Shaping a nanobody against a DUF493 protein

A lysine near the amino terminus of the target, a bacterial DUF493 domain-containing protein, hydrogen-bonds to a stretch of backbone in the starting nanobody's first binding loop, CDR1. Around it, the target offers leucine-rich helices, neighboring strands and its carboxy-terminal tail. All structures and binding effects here come from computation rather than experiment.

Target sequence: MDEKKLNQLKAVLDETMEWPSPYVFKFIVPVDQKESLIALVGDADVSFRPSKKGNYMSITVKKHLQSSEDVITIYLRVSSIEGIISL

Starting nanobody: QVQLVESGGGSVQAGGSLRLSCAASGNTARLIRMGWFRQGPGKEREGVASIDLLSGKTYYTDSVKGRFTISQDNAKNTIYLQMNSLKPEDTAMYFCAGIDIFSVRGYGGDGYDYWGRGTQVTVSS

Here is the predicted structure of the unmutated complex.
Amino acid sequence: MDEKKLNQLKAVLDETMEWPSPYVFKFIVPVDQKESLIALVGDADVSFRPSKKGNYMSITVKKHLQSSEDVITIYLRVSSIEGIISL
Amino acid sequence: QVQLVESGGGSVQAGGSLRLSCAASGNTARLIRMGWFRQGPGKEREGVASIDLLSGKTYYTDSVKGRFTISQDNAKNTIYLQMNSLKPEDTAMYFCAGIDIFSVRGYGGDGYDYWGRGTQVTVSS
């Protein structure tokens, strides 16, 4: 985990957004990790679209967040999923 | 805005190696992911490798696994693609791309907001 990048992202989020705020995440995840992702993002509006080959799915997560720290926390939490791509 | 500039392309014999670089400038603090795409003659552009700039996690398309390595130097706002055991099939224009944390692109696009002009890699038999 890159601490300098973390601090840069928090600063940009705080300069650009007012909190609390709705926030949208997009992920690409292996289909067998769907439930893992749902558990890690918590209470959120989640929608799914399978990939052309069916091995992965695109997941859109809409969540009302309290701070830039919440954004970073979710990115880091979901990074534990093998094969995930954060968009 | 963010500008991406690739370098390191060239011609090499099969089995050889090349290292591509992509330097980002401008509002680079907004970048959350960077990657490499390629487009060969008569082919669609395809993803090659990408890296999550916060976590350092990497992704590779199957055809390059074990041969290519993506890496980052966030202090220099630069990513690299070390390409080993090159094959003629790797011949393509290689593009650097980046994702803005404020991207509003929906599912269905390639998800990347910023693109370099590309650097040519040619692998001869």

Numbering runs sequentially along each chain, without an antibody scheme. Every swap is made in the binder, and each mutant is compared with the parent, the best design up to that point.

(1) Q: In what direction, if any, would aspartate in place of Leu54 move binding? A: Sharply downward, by prediction. In the parent, this CDR2 leucine nestles among target Met1, Leu6, Leu9 and Leu76, while its backbone hydrogen-bonds to that of target Asp2. The mutant has no reliable bound pose, probably because burying a charge among oily side chains is costly.

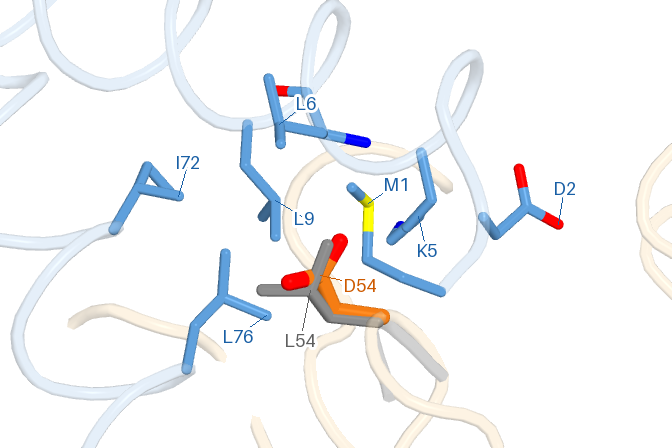
Aspartate (new, orange) in place of Leu54 (old, gray), with target residues in blue, including Met1, Leu6, Leu9 and Leu76. Each close-up shows one of several predicted models, with close polar atoms joined by dashes; the text follows the consensus of the predictions, so the two can differ.

(2) Q: Imagine the parent with only isoleucine in place of Leu53. How would its affinity compare? A: Predicted affinity is much lower. Leu53, in CDR2, rests against target Lys5, and the mutant cannot be placed with confidence. Both side chains are hydrophobic and equal in size, so isoleucine's branch near the backbone may be the difficulty.

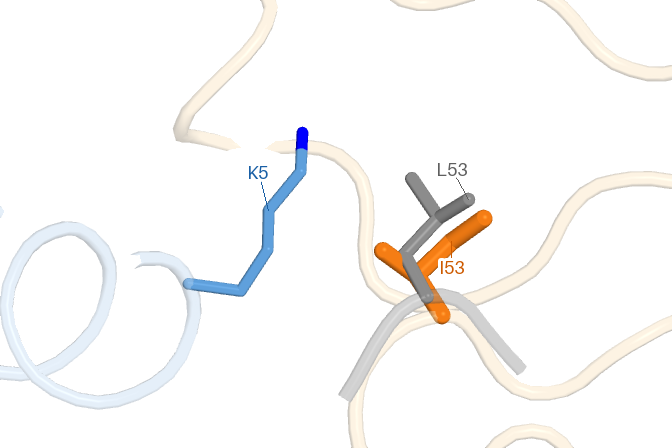
Isoleucine in place of Leu53, with target Lys5.

(3) Q: With tyrosine in place of Ile32, does the binder attach better? A: No, it is predicted to attach far less well. Ile32, in CDR1, lies against target Leu9 and Tyr75, whereas the mutant gives no dependable complex. A bulky, rigid ring probably overfills this space.

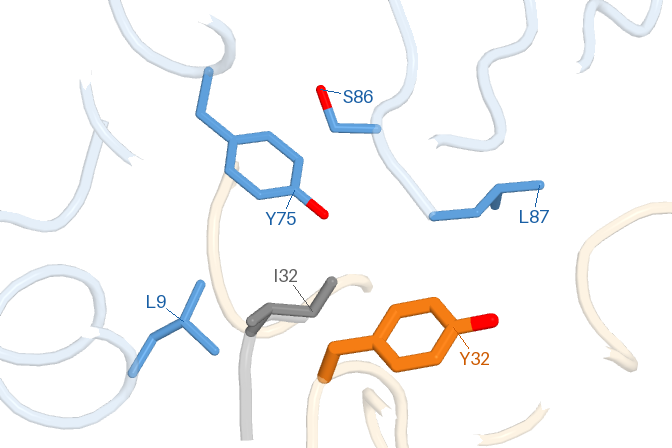
Tyrosine in place of Ile32, with target Leu9, Tyr75, Ser86 and Leu87.

(4) Q: Which way would alanine in place of Arg33, plus isoleucine in place of Tyr107, move binding? A: Downward, in the model. In CDR1, arginine leans on target Ile85, which alanine hardly reaches. In CDR3, tyrosine contacts target Lys26, Arg49 and Ser58, with a backbone hydrogen bond to that arginine; isoleucine meets target Ile28 and Tyr56 instead. New contacts elsewhere apparently fail to compensate, and neither swap can be blamed alone.

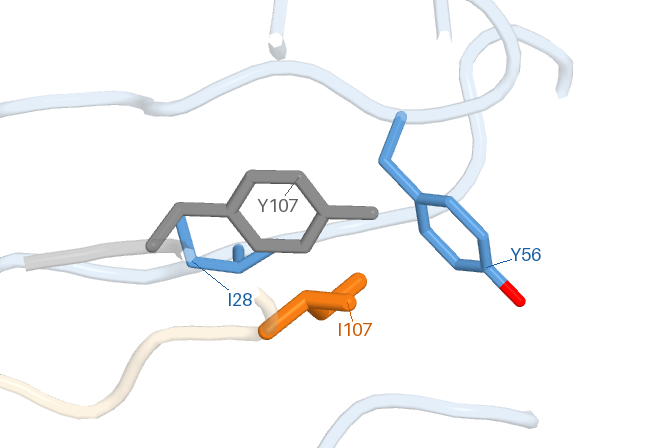
Isoleucine in place of Tyr107, with target Ile28 and Tyr56.

(5) Q: Suppose the only change is lysine in place of Ser55. How would affinity compare? A: It is computed to be far lower. This CDR2 serine just grazes target Met1 and Ser79, yet the mutant has no trustworthy pose. A long, charged side chain may crowd the interface or disturb the loop, though the contacts cannot settle this.

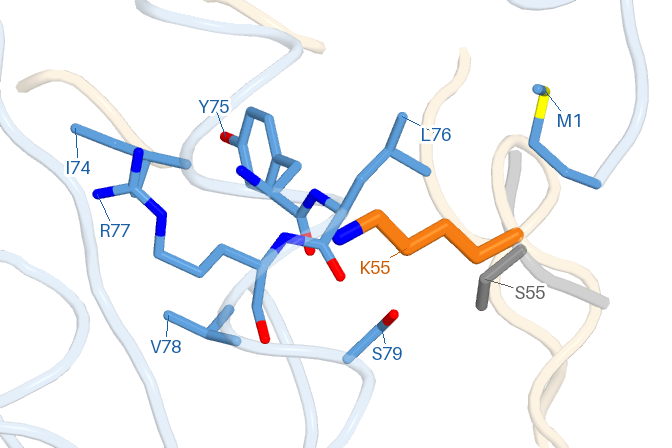
Lysine in place of Ser55, with target Met1 and Ile74 through Ser79.

(6) Q: Does asparagine in place of Lys57 make the binder attach better? A: No, it is expected to attach about as before, and the parent stays. Either side chain hydrogen-bonds from CDR2 to the backbone of target Ser79, suggesting that a neutral donor can do this job.

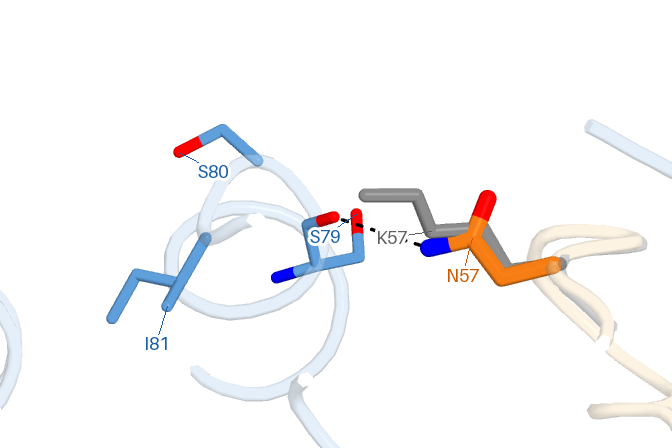
Asparagine in place of Lys57, with target Ser79, Ser80 and Ile81.

(7) Q: In what direction would tyrosine in place of Leu53 move binding? A: Steeply downward, by prediction. Tyrosine still touches target Lys5. However, the binder's adjacent Leu54, while gaining target Tyr75, loses target Met1 and Leu6 and its backbone bond to target Asp2. Taken with the isoleucine mutant, this suggests that leucine's particular shape helps seat CDR2.

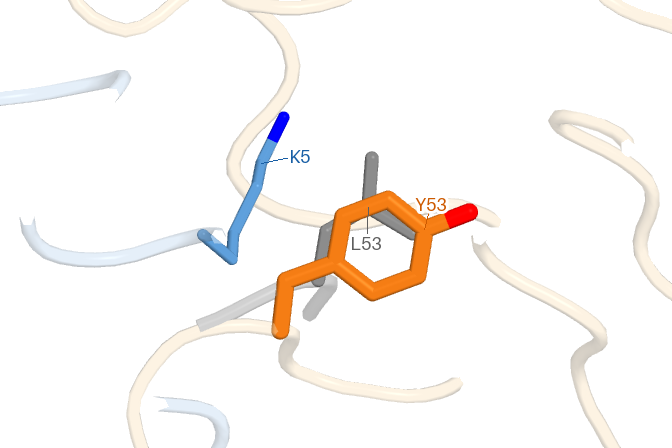
Tyrosine in place of Leu53, with target Lys5.

(8) Q: Imagine a mutant differing only by leucine in place of Ile32. How would its affinity compare? A: Predicted affinity is higher, and it becomes the parent. Leucine keeps target Tyr75 but gives up target Leu9. Nearby, binder Ala29 and Arg30 now reach target Gln8 and Val12, respectively, while binder Tyr107 trades packing against target Arg49 for a backbone bond with target Lys26. Reshaping the side chain without enlarging it may let the loops settle better.

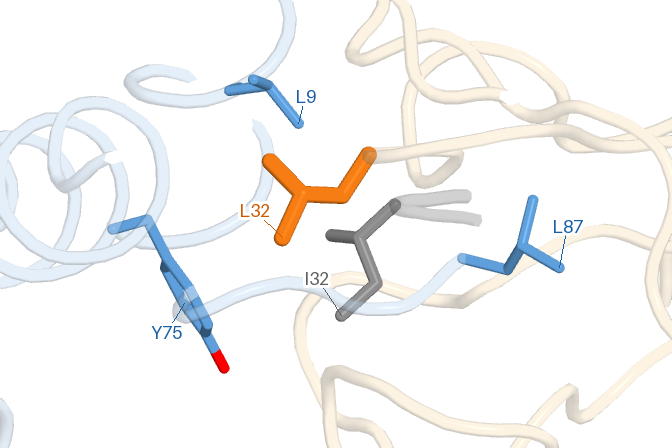
Leucine in place of Ile32, with target Leu9, Tyr75 and Leu87.

(9) Q: With glutamine in place of Leu31 and phenylalanine in place of Tyr107, does the binder attach better? A: No, it is modelled to attach less well. CDR1 position 31 keeps its backbone bond to target Lys5. In this parent, Tyr107 makes backbone bonds with target Lys26 and Ile28 and touches target Phe27, Tyr75 and Ile85; phenylalanine instead sits against target Val78, Ser79 and Ile84. Losing the strand pairing may matter, but the two swaps cannot be separated.

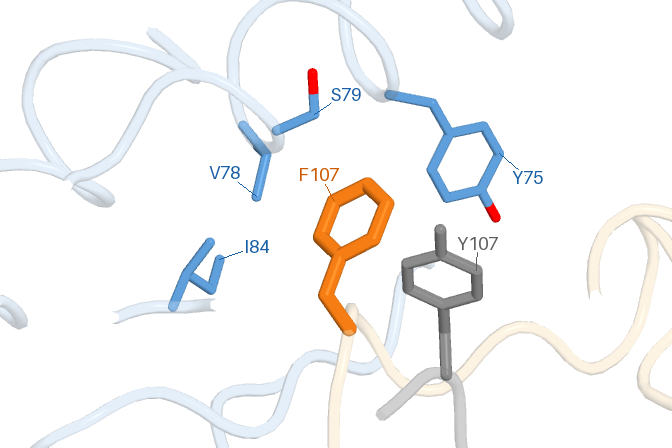
Phenylalanine in place of Tyr107, with target Tyr75, Val78, Ser79 and Ile84.

(10) Q: Which way, if any, would arginine in place of Lys57 move binding? A: Downward, as computed. Lysine here rests on target Ser79; arginine adds a hydrogen bond to that residue's backbone and reaches target Ser80. Yet binder Tyr59 loses target Ile85, and binder Tyr107 loses target Phe27 and its backbone bond with target Lys26. The larger group seems to gain locally at the expense of the wider fit.

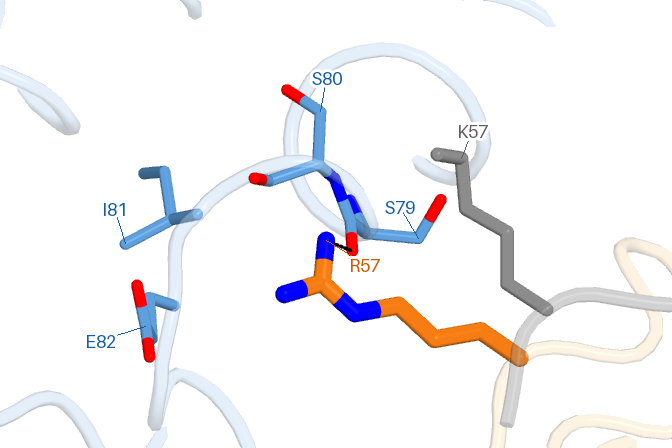
Arginine in place of Lys57, with target Ser79 through Glu82.

(11) Q: Picture lysine in place of Ala29 and glycine in place of Leu53. How would affinity compare? A: It is predicted to be much lower. In the parent, Ala29 touches target Gln8 and bonds through its backbone to target Lys5, which binder Leu53 also contacts. No convincing complex emerges for the mutant. Charge repulsion, lost packing or a looser CDR2 could each contribute.

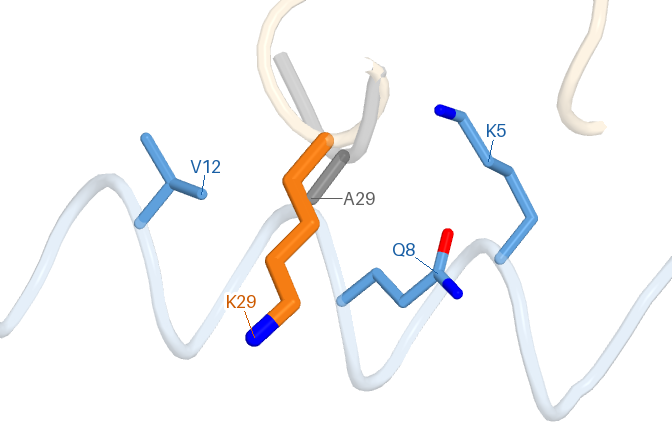
Lysine in place of Ala29, with target Lys5, Gln8 and Val12.

(12) Q: Given phenylalanine in place of Tyr107 and isoleucine in place of Gly108, does the binder attach better? A: Yes, by prediction, and both swaps carry forward. The pose shifts, and position 107 exchanges its backbone bonds for packing against target Lys26, Phe27, Ile28, Ser58, Ile59 and Leu87, a largely nonpolar surface that plausibly suits phenylalanine. Binder Gly108 only skims the target, and isoleucine there makes no lasting contact, so any effect may come through CDR3's shape. Binder Leu32, Leu54 and Ile99 gain target Ser86, Ile72 and Leu87, respectively, though binder Tyr59 loses contacts. The credit belongs to the pair.

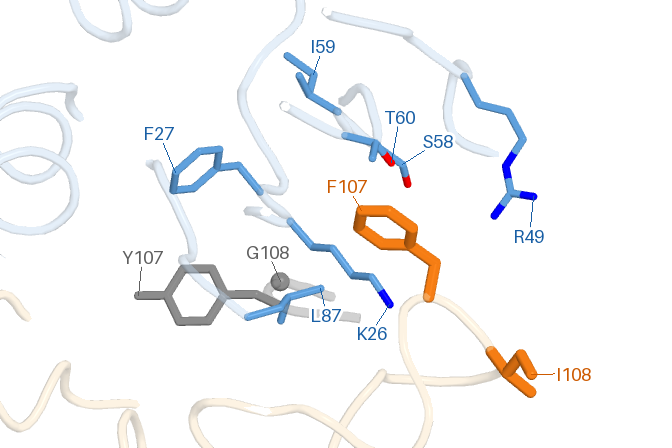
Phenylalanine in place of Tyr107 and isoleucine in place of Gly108, with target residues including Lys26, Phe27, Ser58, Ile59 and Leu87.

(13) Q: In what direction would threonine in place of Ile99 move binding? A: Upward, in the model, making this mutant the parent. Either CDR3 residue touches target Leu87. Elsewhere, binder Tyr59 regains target Ile85, binder Ile101 adds a backbone bond to target Tyr23, and binder Ser103 meets target Lys26, while binder Ala29 and Phe107 shed some packing. The smaller, more polar branch may allow CDR3 to rearrange favorably.

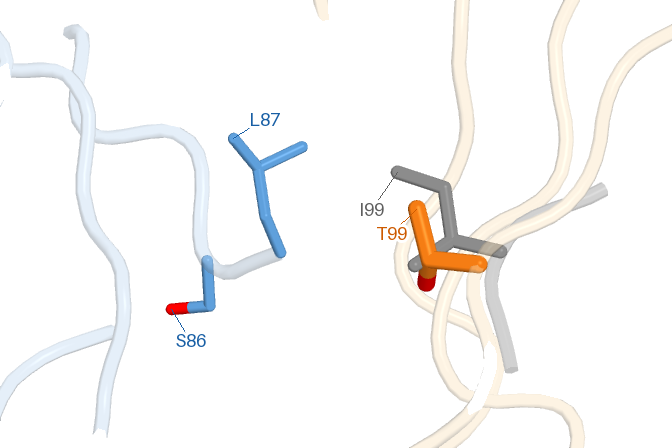
Threonine in place of Ile99, with target Ser86 and Leu87.

(14) Q: Imagine the parent with arginine in place of Asp52. How would its affinity compare? A: Computed affinity is far lower. This CDR2 aspartate only brushes target Ser86, and the mutant's placement is uncertain. So light a contact explains little, although arginine's length and opposite charge may fit poorly beside the target's tail.

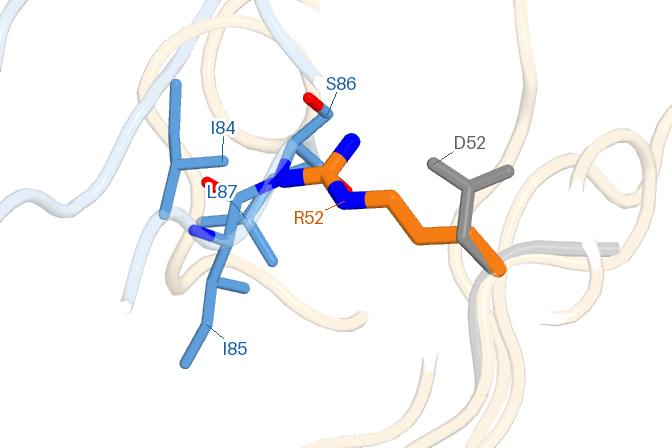
Arginine in place of Asp52, with target Ile84 through Leu87.

(15) Q: Does tryptophan in place of Ser103 help the binder attach? A: No, it is predicted to attach much less well. The CDR3 serine sits against target Lys26, which tryptophan scarcely touches. Binder Arg33 and Lys57 lose their bonds to the backbone of target Ser86 and Ile81, and binder Thr99 leaves target Leu87. The large ring may lever the binder away from the tail.

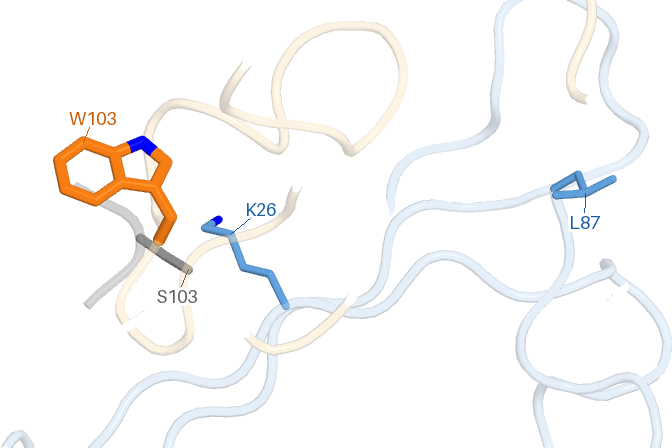
Tryptophan in place of Ser103, with target Lys26 and Leu87.

(16) Q: Which way would glutamine in place of Arg30 move binding? A: Far downward, as modelled. This CDR1 arginine lies against target Val12, whereas the shorter glutamine merely grazes target Lys5, Leu9 and Val12. The binder shifts, gaining a hydrogen bond from its Asp52 to target Tyr75, but its Lys57, Thr99 and Ile101 lose target Ile81, Leu87 and Tyr75, respectively. Arginine's long carbon stem may help brace the pose.

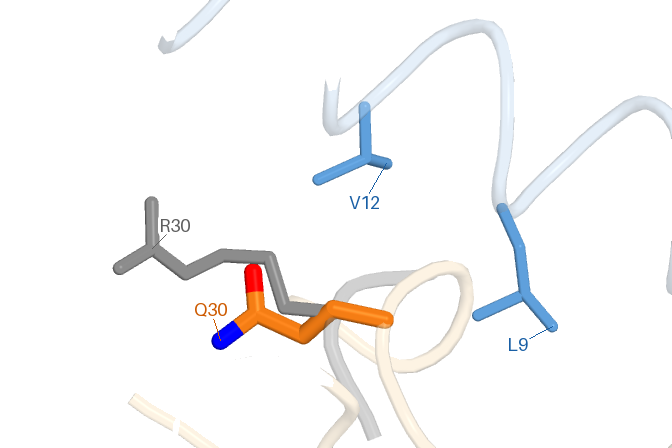
Glutamine in place of Arg30, with target Leu9 and Val12.

(17) Q: Suppose a mutant has methionine in place of Gly111. How would its affinity compare? A: It is expected to be much lower. This CDR3 glycine lightly brushes target Lys26 and Leu87, and methionine finds no stable partner. The pose moves, and despite gains at target Gln8 and Lys26, contacts with target Val12, Ile81 and Leu87 break. The loop may need glycine's small size or flexibility.

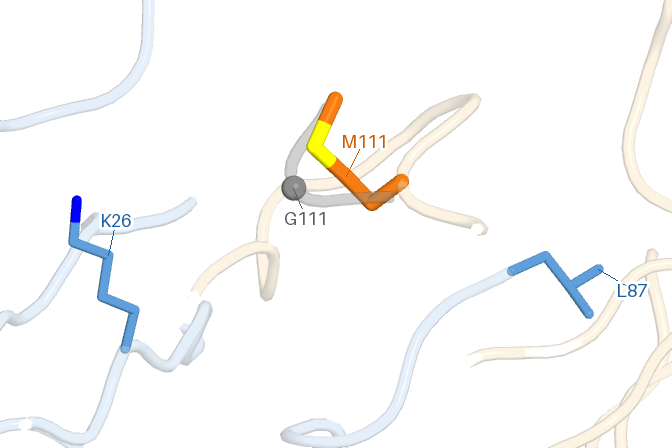
Methionine in place of Gly111, with target Lys26 and Leu87.

(18) Q: With serine in place of Leu54, does the binder attach better? A: No, predicted attachment is far weaker. In this parent, the leucine fits among target Leu6, Leu9, Ile72 and Leu76, and the mutant has no well-defined pose. Since neutral serine fares badly as aspartate does, lost hydrophobic packing is the likely common cause.

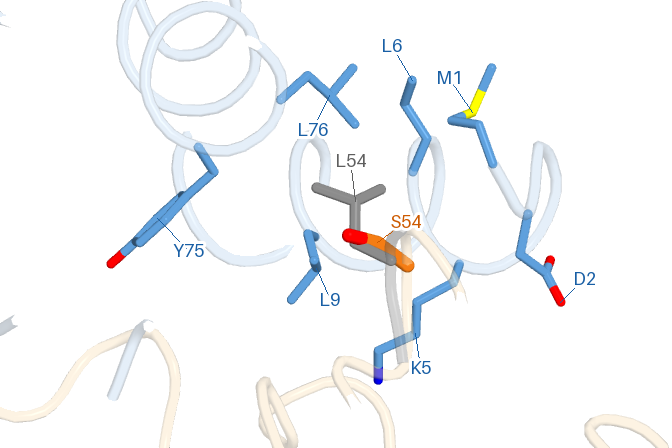
Serine in place of Leu54, with target residues including Asp2, Leu6, Leu9 and Leu76.

(19) Q: In what direction would arginine in place of Ile101 move binding? A: Strongly downward, by computation. This CDR3 isoleucine presses against target Leu9, Leu13 and Tyr75, with a backbone bond to target Tyr23. The mutant cannot be reliably positioned, probably because this compact hydrophobic patch accommodates a long, charged side chain poorly.

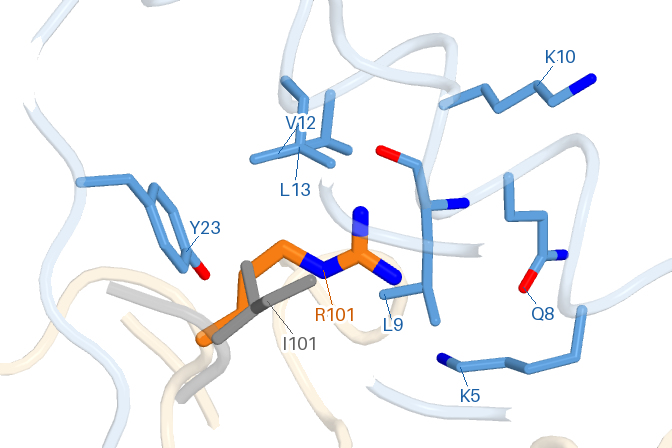
Arginine in place of Ile101, with target residues including Leu9, Val12, Leu13 and Tyr23.

The best design overall is mutant 13, which is predicted to bind far better than the starting nanobody. It carries leucine in place of Ile32, threonine in place of Ile99, phenylalanine in place of Tyr107 and isoleucine in place of Gly108, and its modelled interface is a confident one.

Final nanobody: QVQLVESGGGSVQAGGSLRLSCAASGNTARLLRMGWFRQGPGKEREGVASIDLLSGKTYYTDSVKGRFTISQDNAKNTIYLQMNSLKPEDTAMYFCAGTDIFSVRGFIGDGYDYWGRGTQVTVSS

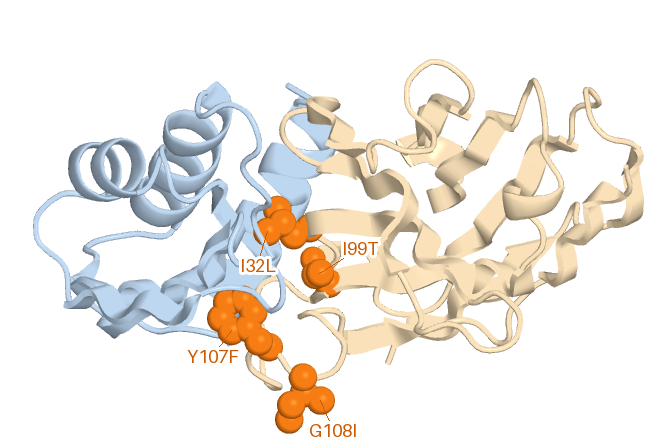
The whole final complex, with the target pale blue, the binder pale orange and side chains that differ from the start as orange spheres.

For this target, the predictions favor well-fitted hydrophobic side chains against the helices: leucine at binder positions 32, 53 and 54, and isoleucine at 101. Binder Phe102, though never swapped, extends this surface over target Val12, Leu13, Thr16 and Met17. Shape appears to matter as much as oiliness, since leucine outperforms isoleucine at both 32 and 53.

Around that core, the models favor CDR1 backbone bonds to target Lys5, arginine at binder position 30, and a hydrogen-bond donor at 57, where lysine and asparagine perform alike but arginine falls short. In CDR3 they prefer threonine at 99, phenylalanine at 107 paired with isoleucine at 108, and small residues at 103 and 111. They argue against polar or charged residues at 54, arginine at 52 or 101, lysine at 55, tyrosine at 32 or 53, and added bulk that costs the binder its contacts with the target's tail.